The target is a GCN5-related N-acetyltransferase from Alteromonadales, possibly a single domain of it.

Target sequence: MQVTNDQGEVLAGAAARSFGDWLLLDTLWVSEALRGQDIGSKVLAEIEAMGLARGCTKCLLDTLNFQAKPFYEQRGYQVQWVQEGYPKTGCKYFMIKQLSE

Starting nanobody, numbered sequentially along the chain: EVQLVESGGGLVQTGGSLRLSCTASGSISSFDYIGWYRQVPGTQYELVAGINSKGKLNYEDSVKGRFTISRDNAKNTLYLQMNSLKPEDTGMYYCAGYSLSTGSVSWGQGTQVTVSS

In silico complex, binder last:
Amino acid sequence: MQVTNDQGEVLAGAAARSFGDWLLLDTLWVSEALRGQDIGSKVLAEIEAMGLARGCTKCLLDTLNFQAKPFYEQRGYQVQWVQEGYPKTGCKYFMIKQLSE
Amino acid sequence: EVQLVESGGGLVQTGGSLRLSCTASGSISSFDYIGWYRQVPGTQYELVAGINSKGKLNYEDSVKGRFTISRDNAKNTLYLQMNSLKPEDTGMYYCAGYSLSTGSVSWGQGTQVTVSS
């Protein structure tokens, strides 16, 4: 899923795979020009809708970006495990959201 | 492409009720997942309730027991019955549907719900 401007530039997007009940969020990106806007949450809602359409009930992601952790937490993701030993970020956060019952 | 149009929003007191309608320009059953989303200005979009192609219902925890989603395929209309409304339910409510065949989401333009204390 991608968001573009009037000039065809890609400004935001997400990619995920599904395996059984799991949606695996591989990437979510938002251009710096859209920082501070709700576009990331809308793109995330769209990829989660795809997972729900495919019968997924939960979504897993991982992130090295400490600043991205609050964004996912506000969207209902919870840290399940922290993998340490990353010099630049200190850790990798593995996060899960329950999409449906 | 199927278009979605919401209606039924408005101003209501705490404890009140509203029913939202979302009418599709084509077959609403063409969506593999369809539901209601809301956004409070300056915040994130959140799923409120949805229905998949097998009829399985899904509700966000804060609305369980208060909101009821339903679909009438003959009328190509999705409904959201909202009871026991609270000020935190205030926001713009969108109907959105995903089709596996197109790989894209169709969004309505939204209907405003305002719950006064």
């Amino acid at each position: 899923m991608q968001v573009t401007n009037d000039q065809g530039e890609v400004l935001a997007g997400a990619a995920a795979r599904s395996f059984g009940d799991w949606l695996l969020l591989d990437t979510l990106w938002v251009s710096e020009a859209l920082r501070g806007q709700d576009i990331g949450s809308k793109v995330l809602a769209e990829i989660e809708a795809m997972g729900l359409a495919r019968g997924c009930t939960k979504c897993l992601l991982d992130t090295l970006n400490f600043q991205a952790k609050p964004f996912y937490e506000q969207r209902g993701y919870q840290v399940q495990w922290v993998q340490e030993g990353y010099p630049k970020t200190g850790c990798k956060y593995f996060m899960i959201k329950q999409l449906s019952e | 492409e199927v278009q979605l149009v919401e209606s039924g929003g408005g101003l209501v007191q705490t404890g009140g009720s509203l029913r939202l309608s979302c009418t599709a320009s084509g077959s609403i059953s063409s969506f593999d997942y369809i539901g209601w989303y809301r956004q409070v200005p300056g915040t994130q979009y959140e799923l409120v309730a949805g229905i998949n192609s097998k009829g399985k219902l899904n509700y966000e925890d804060s609305v369980k027991g208060r909101f009821t989603i339903s679909r009438d395929n003959a009328k190509n209309t999705l409904y959201l019955q909202m009871n026991s409304l609270k000020p935190e339910d205030t926001g713009m409510y969108y109907c959105a549907g995903y089709s596996l065949s197109t790989g894209s989401v169709s969004w309505g333009q939204g209907t405003q719900v305002t719950v006064s204390s």

Every structure and binding effect described here comes from computation, and none should be taken as an experimental result.

## Phenylalanine at 32

What happens when the nanobody's CDR1 trades an acid for an aromatic ring, D32->F? The mutant is a far poorer predicted binder, and the starting design remains the incumbent, the best design so far.

D32 rests against the target's A53, near the end of a helix. With phenylalanine there, no reliable binding arrangement emerges, so there are no new contacts to inspect. A greasy ring might seem a natural neighbor for alanine, but this position may need a polar side chain.

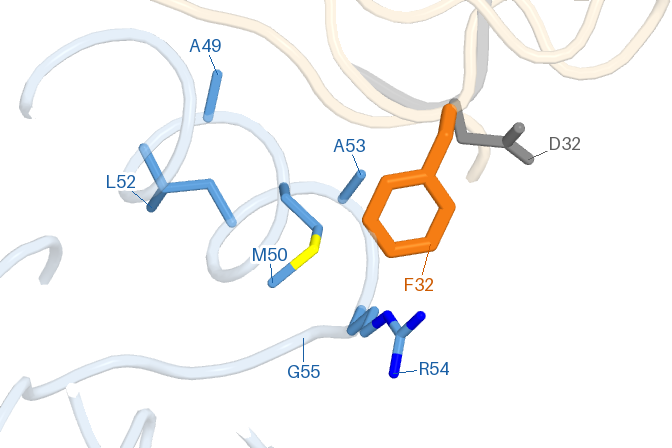
D32->F laid onto the earlier design's pose near target L52, A53 and R54, with the old side chain gray, the new one orange and target residues blue. Here and below, any dashes link polar atoms that lie close in one sampled model; the text goes by what most predictions agree on, which may be fewer bonds.

## Arginine at 58

How does N58->R fare in CDR2? Predicted binding is much poorer, and the substitution is dropped.

The binder's N58 hydrogen bonds to the backbone of target L99 and touches S100, both in the target's C-terminal tail. The mutant cannot be placed on the target with confidence. A bond to the backbone depends on distance and angle, and arginine's long, charged side chain is probably a poor stand-in for a short amide.

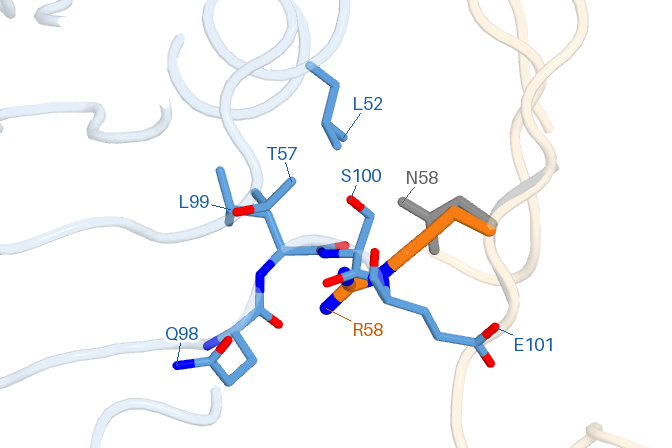
N58->R laid onto the earlier design's pose, with target L99, S100 and E101.

## Phenylalanine at 98

What does removing a hydroxyl from CDR3 do, with Y98->F? It makes a far poorer predicted binder, so tyrosine stays.

The binder's Y98 lies against target M1 and against A49, M50 and A53 on the helix, a hydrophobic patch well suited to a ring. Phenylalanine keeps that ring, yet the mutant has no dependable docked structure. The hydroxyl makes no identified hydrogen bond to the target, so the contacts do not explain the loss.

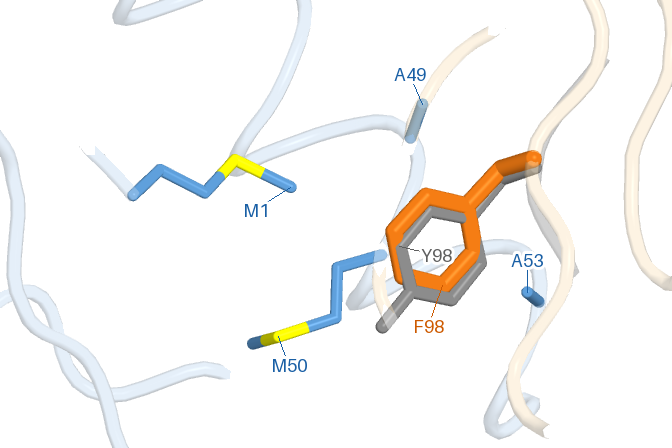
Y98->F with target M1, A49, M50 and A53.

## Lysine at 105

What comes of a positive charge farther along CDR3, V105->K? The mutant is about as good a predicted binder as the incumbent, which keeps its place.

The binder's V105 touches target M1 and E46, whereas lysine forms a salt bridge with E46. Elsewhere, binder Y33 picks up target A49 and binder N58 picks up L52, but binder Y98 loses M1 and A53. The new ion pair may be offset by that lost packing, or may be worth little when it has to compete with water.

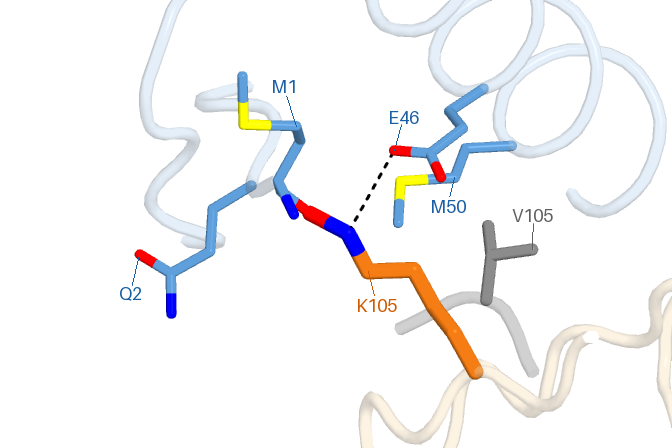
V105->K with target M1, E46 and M50.

## Tryptophan at 98

How does a larger ring do in CDR3, with Y98->W? The result is a much poorer predicted binder and is set aside.

Tyrosine's fit against target M1, A49, M50 and A53 gives way to a complex too uncertain to interpret. Tryptophan could crowd this patch, but size cannot be the whole story, since the smaller phenylalanine also does badly.

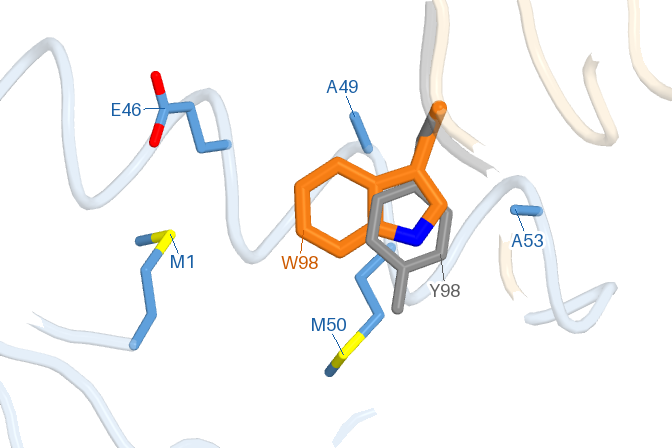
Y98->W with target M1, E46, A49, M50 and A53.

## Arginine at 33

What is the effect of Y33->R in CDR1? This mutant is a far poorer predicted binder, leaving the incumbent unchanged.

The binder's Y33 leans on target L52 and A53, whose side chains are pure hydrocarbon. With arginine, the nanobody finds no convincing place on the target. The likely trouble is that a broad ring has been replaced by a flexible, charged group that neither neighbor can pair with.

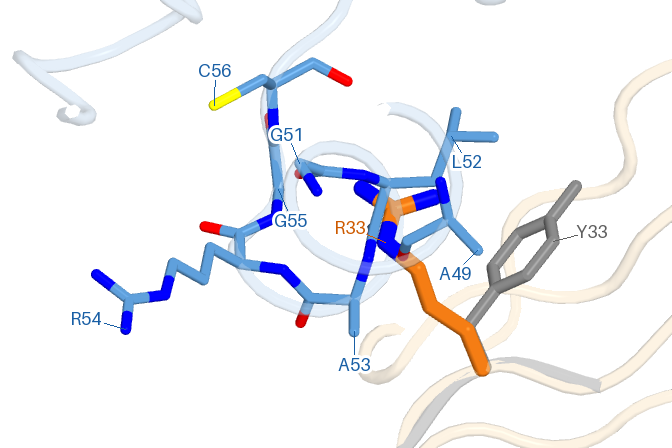
Y33->R laid onto the earlier design's pose, with target A49, L52, A53 and R54.

## Phenylalanine at 33

And what about Y33->F at the same CDR1 position? The mutant is a better predicted binder and becomes the incumbent, so F33 is carried forward.

Phenylalanine keeps tyrosine's contacts with target L52 and A53 and adds A49, one helical turn away. Without the hydroxyl, the ring can plausibly settle more fully onto this nonpolar surface. The same chemical change is very costly at binder position 98, which shows how much a substitution depends on its surroundings.

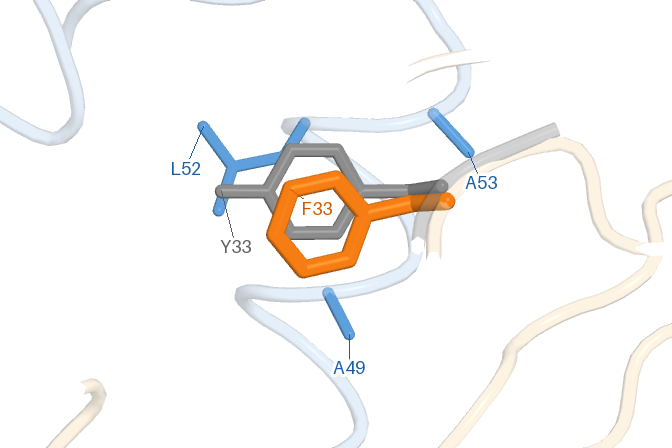
Y33->F with target A49, L52 and A53.

## Threonine at 105

What does V105->T do in CDR3? Predicted binding is essentially unchanged, and valine is retained.

In the new incumbent, the binder's V105 touches target E46. Threonine has much the same branched shape and makes the same contact, with no hydrogen bond from its hydroxyl to the target. Binder L100 also gains a contact with target A53, to no evident benefit.

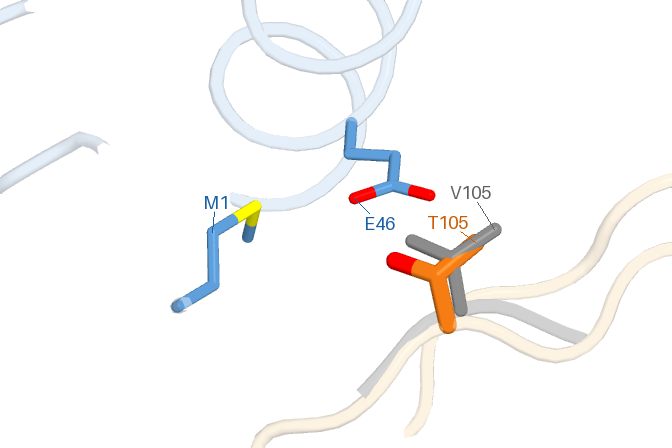
V105->T with target M1 and E46.

## Glutamate at 98

How does CDR3 respond to an acid, Y98->E? The mutant is a far poorer predicted binder than the incumbent and goes no further.

No trustworthy complex is left to compare with tyrosine's packing against target M1, A49, M50 and A53. Glutamate removes the ring and would bring a charge onto a hydrophobic patch, not far from the target's own acidic E46. Either could contribute, although even uncharged rings have been unable to replace this tyrosine.

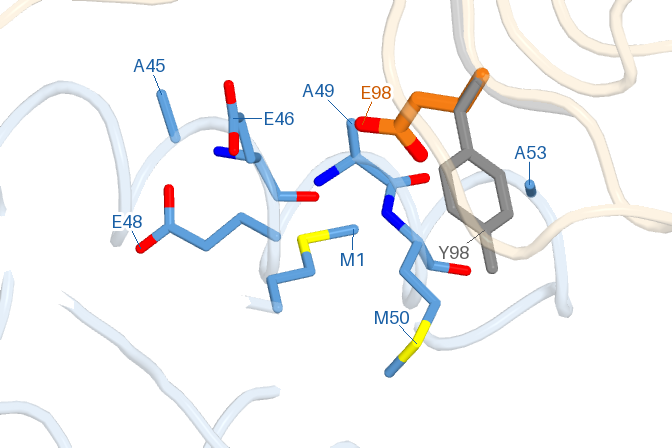
Y98->E laid onto the earlier design's pose, with target M1, E46, A49, M50 and A53.

## Tyrosine at 56

What follows from K56->Y in CDR2? It gives a poorer predicted binder, so lysine stays.

The binder's K56 donates a hydrogen bond to the backbone of E101, the last residue of the target sequence. Tyrosine makes no consistent contact with the target at all. Lysine's flexible reach and positive tip appear to suit this acidic tail better than a stiff, neutral ring does.

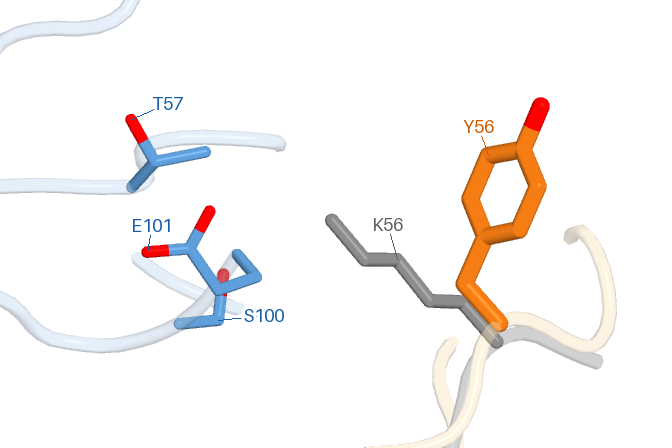
K56->Y with target T57, S100 and E101.

## Arginine at 105

Where does V105->R in CDR3 leave the design? It is a much poorer predicted binder, and the incumbent stands.

The binder's V105 sits against target E46, an apparently inviting partner for arginine, but the mutant yields no credible bound structure. Positive charge alone is an unlikely cause, because lysine was tolerated here, albeit before Y33->F. The bulkier guanidinium group may be harder to accommodate, though there are no contacts to confirm it.

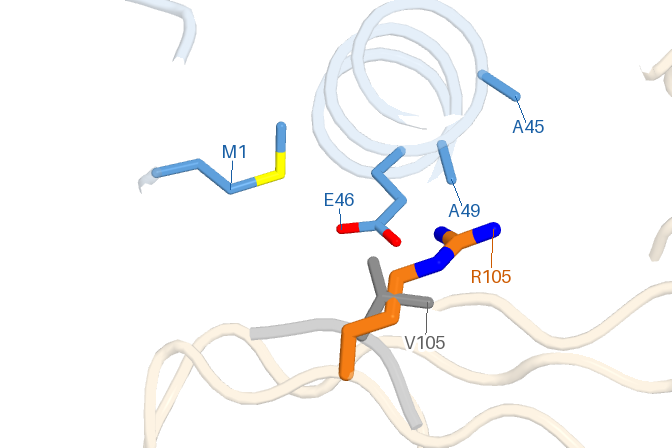
V105->R with target M1, A45, E46 and A49.

## Glutamate at 32

What if the acid in CDR1 grows by one carbon, D32->E? The mutant is neither a better nor a poorer predicted binder, and it is not adopted.

Glutamate touches target A53 just as aspartate does, while binder L100 loses its contact with target R54. Set beside the phenylalanine result, this suggests that keeping an acidic or polar group matters more here than its exact length.

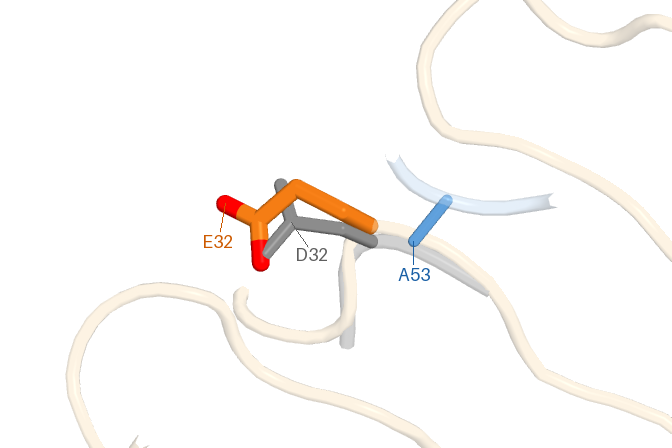
D32->E with target A53.

## Tryptophan at 98, with F33

How does Y98->W in CDR3 fare now that the binder carries F33? Once again the mutant is a far poorer predicted binder, and Y98 is kept.

As before, tyrosine's contacts with target M1, A49, M50 and A53 are replaced by no well-defined complex. Binder F33 shares A49 and A53 with position 98, but changing that neighbor does not make tryptophan acceptable.

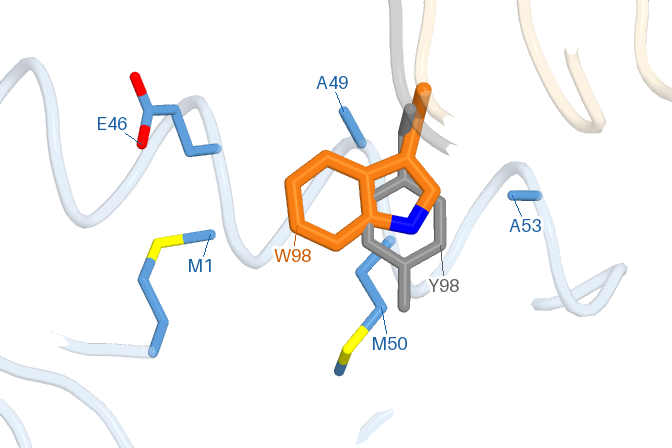
Y98->W in the F33 design, with target M1, E46, A49, M50 and A53.

## Glutamine at 98

What about a neutral amide in CDR3, Y98->Q? This too is a much poorer predicted binder, and the incumbent holds.

Glutamine can hydrogen bond but has no ring to lay across target M1, A49, M50 and A53, and the mutant's placement is unreliable. Phenylalanine offers the ring without the polar tip, and glutamine a polar tip without the ring. Together they suggest that the position needs tyrosine's particular combination of shape and polarity.

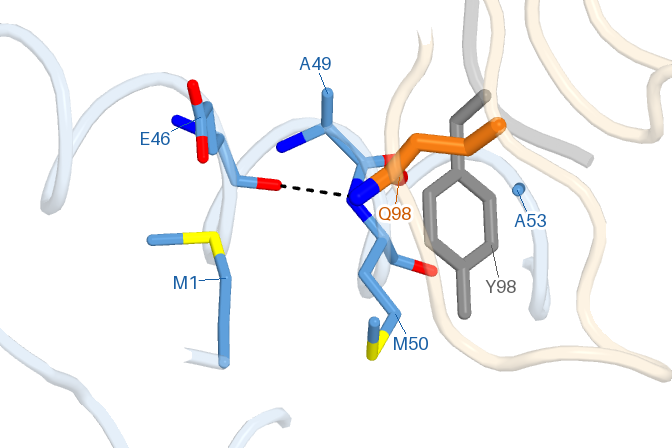
Y98->Q with target M1, E46, A49, M50 and A53.

## Histidine at 58

What does N58->H change in CDR2? The mutant is a poorer predicted binder, so asparagine remains.

Histidine still touches target S100, but asparagine's hydrogen bond to the backbone of L99 is gone. Losing that bond is a plausible reason for the decline. Both larger replacements tried here do worse than asparagine, which points to a compact amide as the best fit for reaching this backbone.

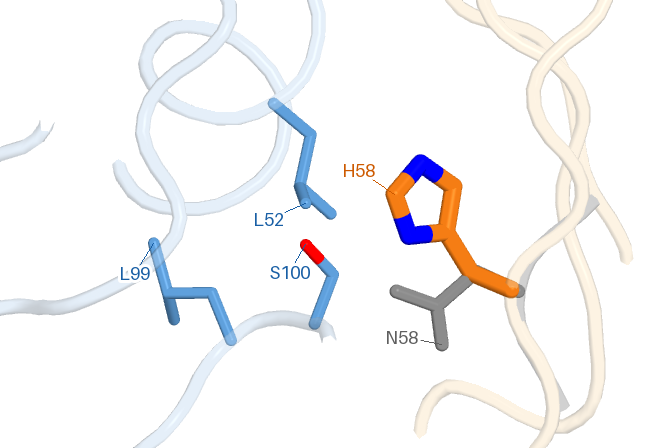
N58->H with target L52, L99 and S100.

## Glycine at 105

What happens when V105->G removes a CDR3 side chain altogether? The mutant is an equally good predicted binder, near enough, and does not displace the incumbent.

Valine's contact with target E46 dwindles to a graze. Binder L100 gains target A53 and binder W107 gains A45, while binder Y98 loses M1. The valine side chain seems to contribute little that small adjustments nearby cannot make up.

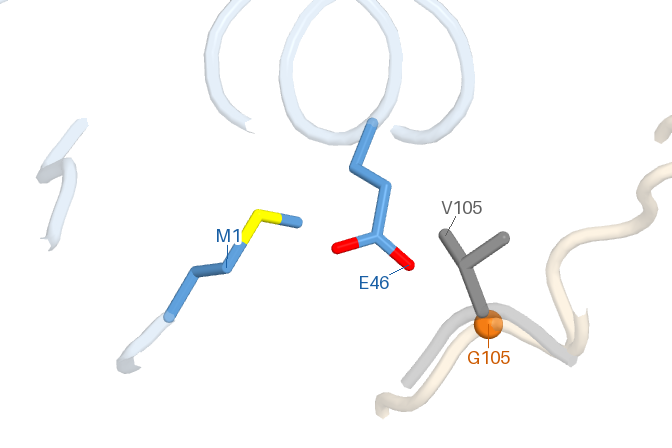
V105->G with target M1 and E46.

## Leucine at 32

How does an aliphatic side chain do in CDR1, with D32->L? It produces a far poorer predicted binder and is discarded.

Aspartate rests against target A53, whereas the leucine mutant has no clear binding mode. Both hydrophobic replacements at this position do badly, while glutamate is tolerated. The contact with alanine does not explain that preference. The acid may help shape CDR1 or favor the exposed edge of the interface.

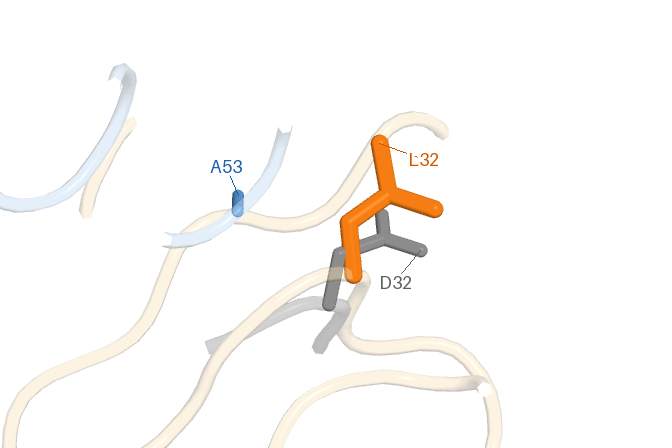
D32->L with target A53.

## Glutamate at 100

What is the result of L100->E in CDR3? The mutant is a better predicted binder and takes over as the incumbent, carrying E100 along with F33.

The binder's L100 lies against target R54 at the end of the helix. Glutamate preserves that packing and adds a salt bridge, probably because its short carbon chain can rest on the arginine while its carboxylate meets the charged tip. The gain comes despite the loss of a salt bridge between binder K64, in the framework, and target E101.

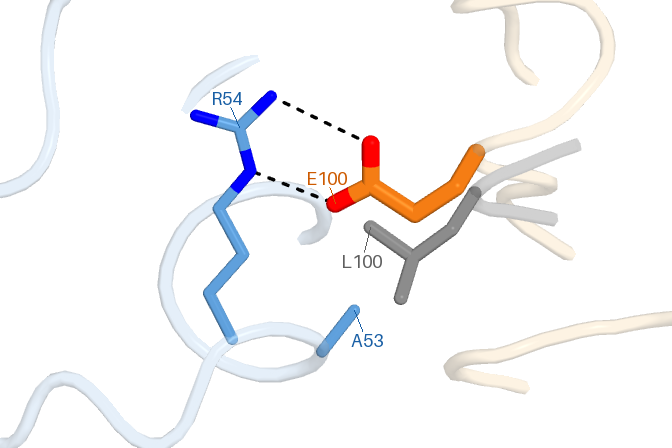
L100->E with target A53 and R54.

## Leucine at 103

What does adding a side chain to CDR3 do, with G103->L? Predicted binding stays about level, and glycine is kept.

The binder's G103 only brushes target M1, and leucine does little more, skimming M1 and R54. Elsewhere, the backbone of binder G42 hydrogen bonds to target D38, and binder K64 regains its salt bridge with E101. However, binder D61 also comes close to E101, putting like charges together. These shifts may roughly cancel.

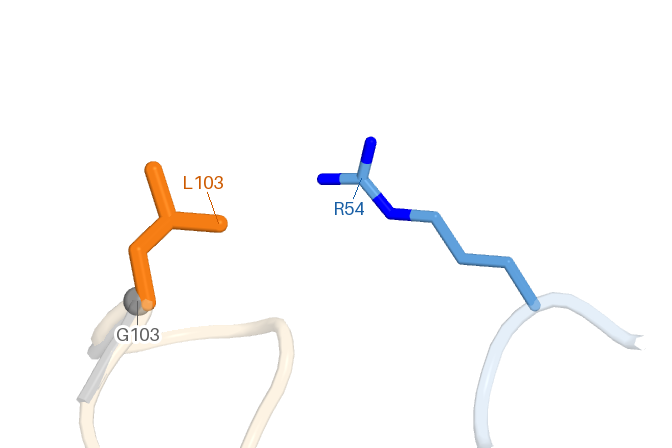
G103->L with target R54.

## What this target wants

The best design carries Y33->F and L100->E. It is a far better predicted binder than the starting nanobody, although its modelled interface is only moderately certain.

Final sequence: EVQLVESGGGLVQTGGSLRLSCTASGSISSFDFIGWYRQVPGTQYELVAGINSKGKLNYEDSVKGRFTISRDNAKNTLYLQMNSLKPEDTGMYYCAGYSESTGSVSWGQGTQVTVSS

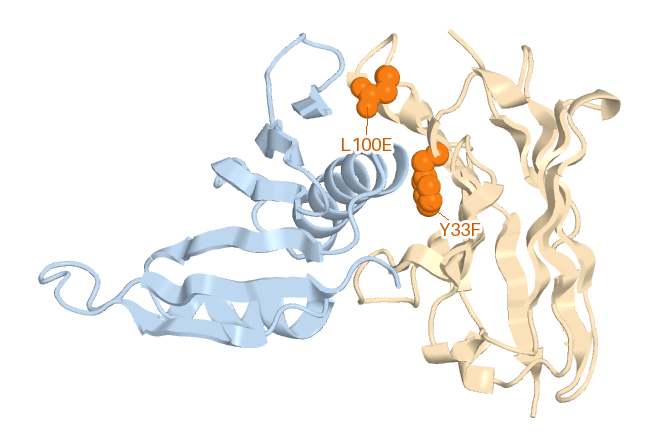
The final complex, with the target pale blue, the binder pale orange and the side chains that differ from the start as orange spheres.

The predictions favor a binder that covers the target's helix from D38 to R54 and matches its chemistry along the way. The hydrophobic stretch takes two rings: binder Y98 against target M1, A49, M50 and A53, and binder F33 against A49, L52 and A53. Position 98 accepts none of the replacements tried for tyrosine, while 33 prefers phenylalanine. At the helix's end, target R54 favors a glutamate at binder position 100.

The binder's framework holds the rest of the helix. Its Q39 hydrogen bonds to target D38, Y45 meets S41 and K42, Y37 touches A45, and W107 lies against K42 and hydrogen bonds to E46. Binder Q44 reaches target Q74 and R75 on another helix. None of these positions was varied, so their importance is inferred from contacts alone.

Along the target's tail, the predictions favor hydrogen bond donors that reach the backbone: binder N58 for target L99, and binder K56 for E101, with K56 also bonding to S100 in the final design. Binder position 32 does best with an acid, while 103 and 105 offer latitude but no gain from the residues tried. The predictions argue against replacing Y98, against hydrophobic side chains at 32, against tyrosine at 56 or larger residues at 58, and against arginine at 33 or 105.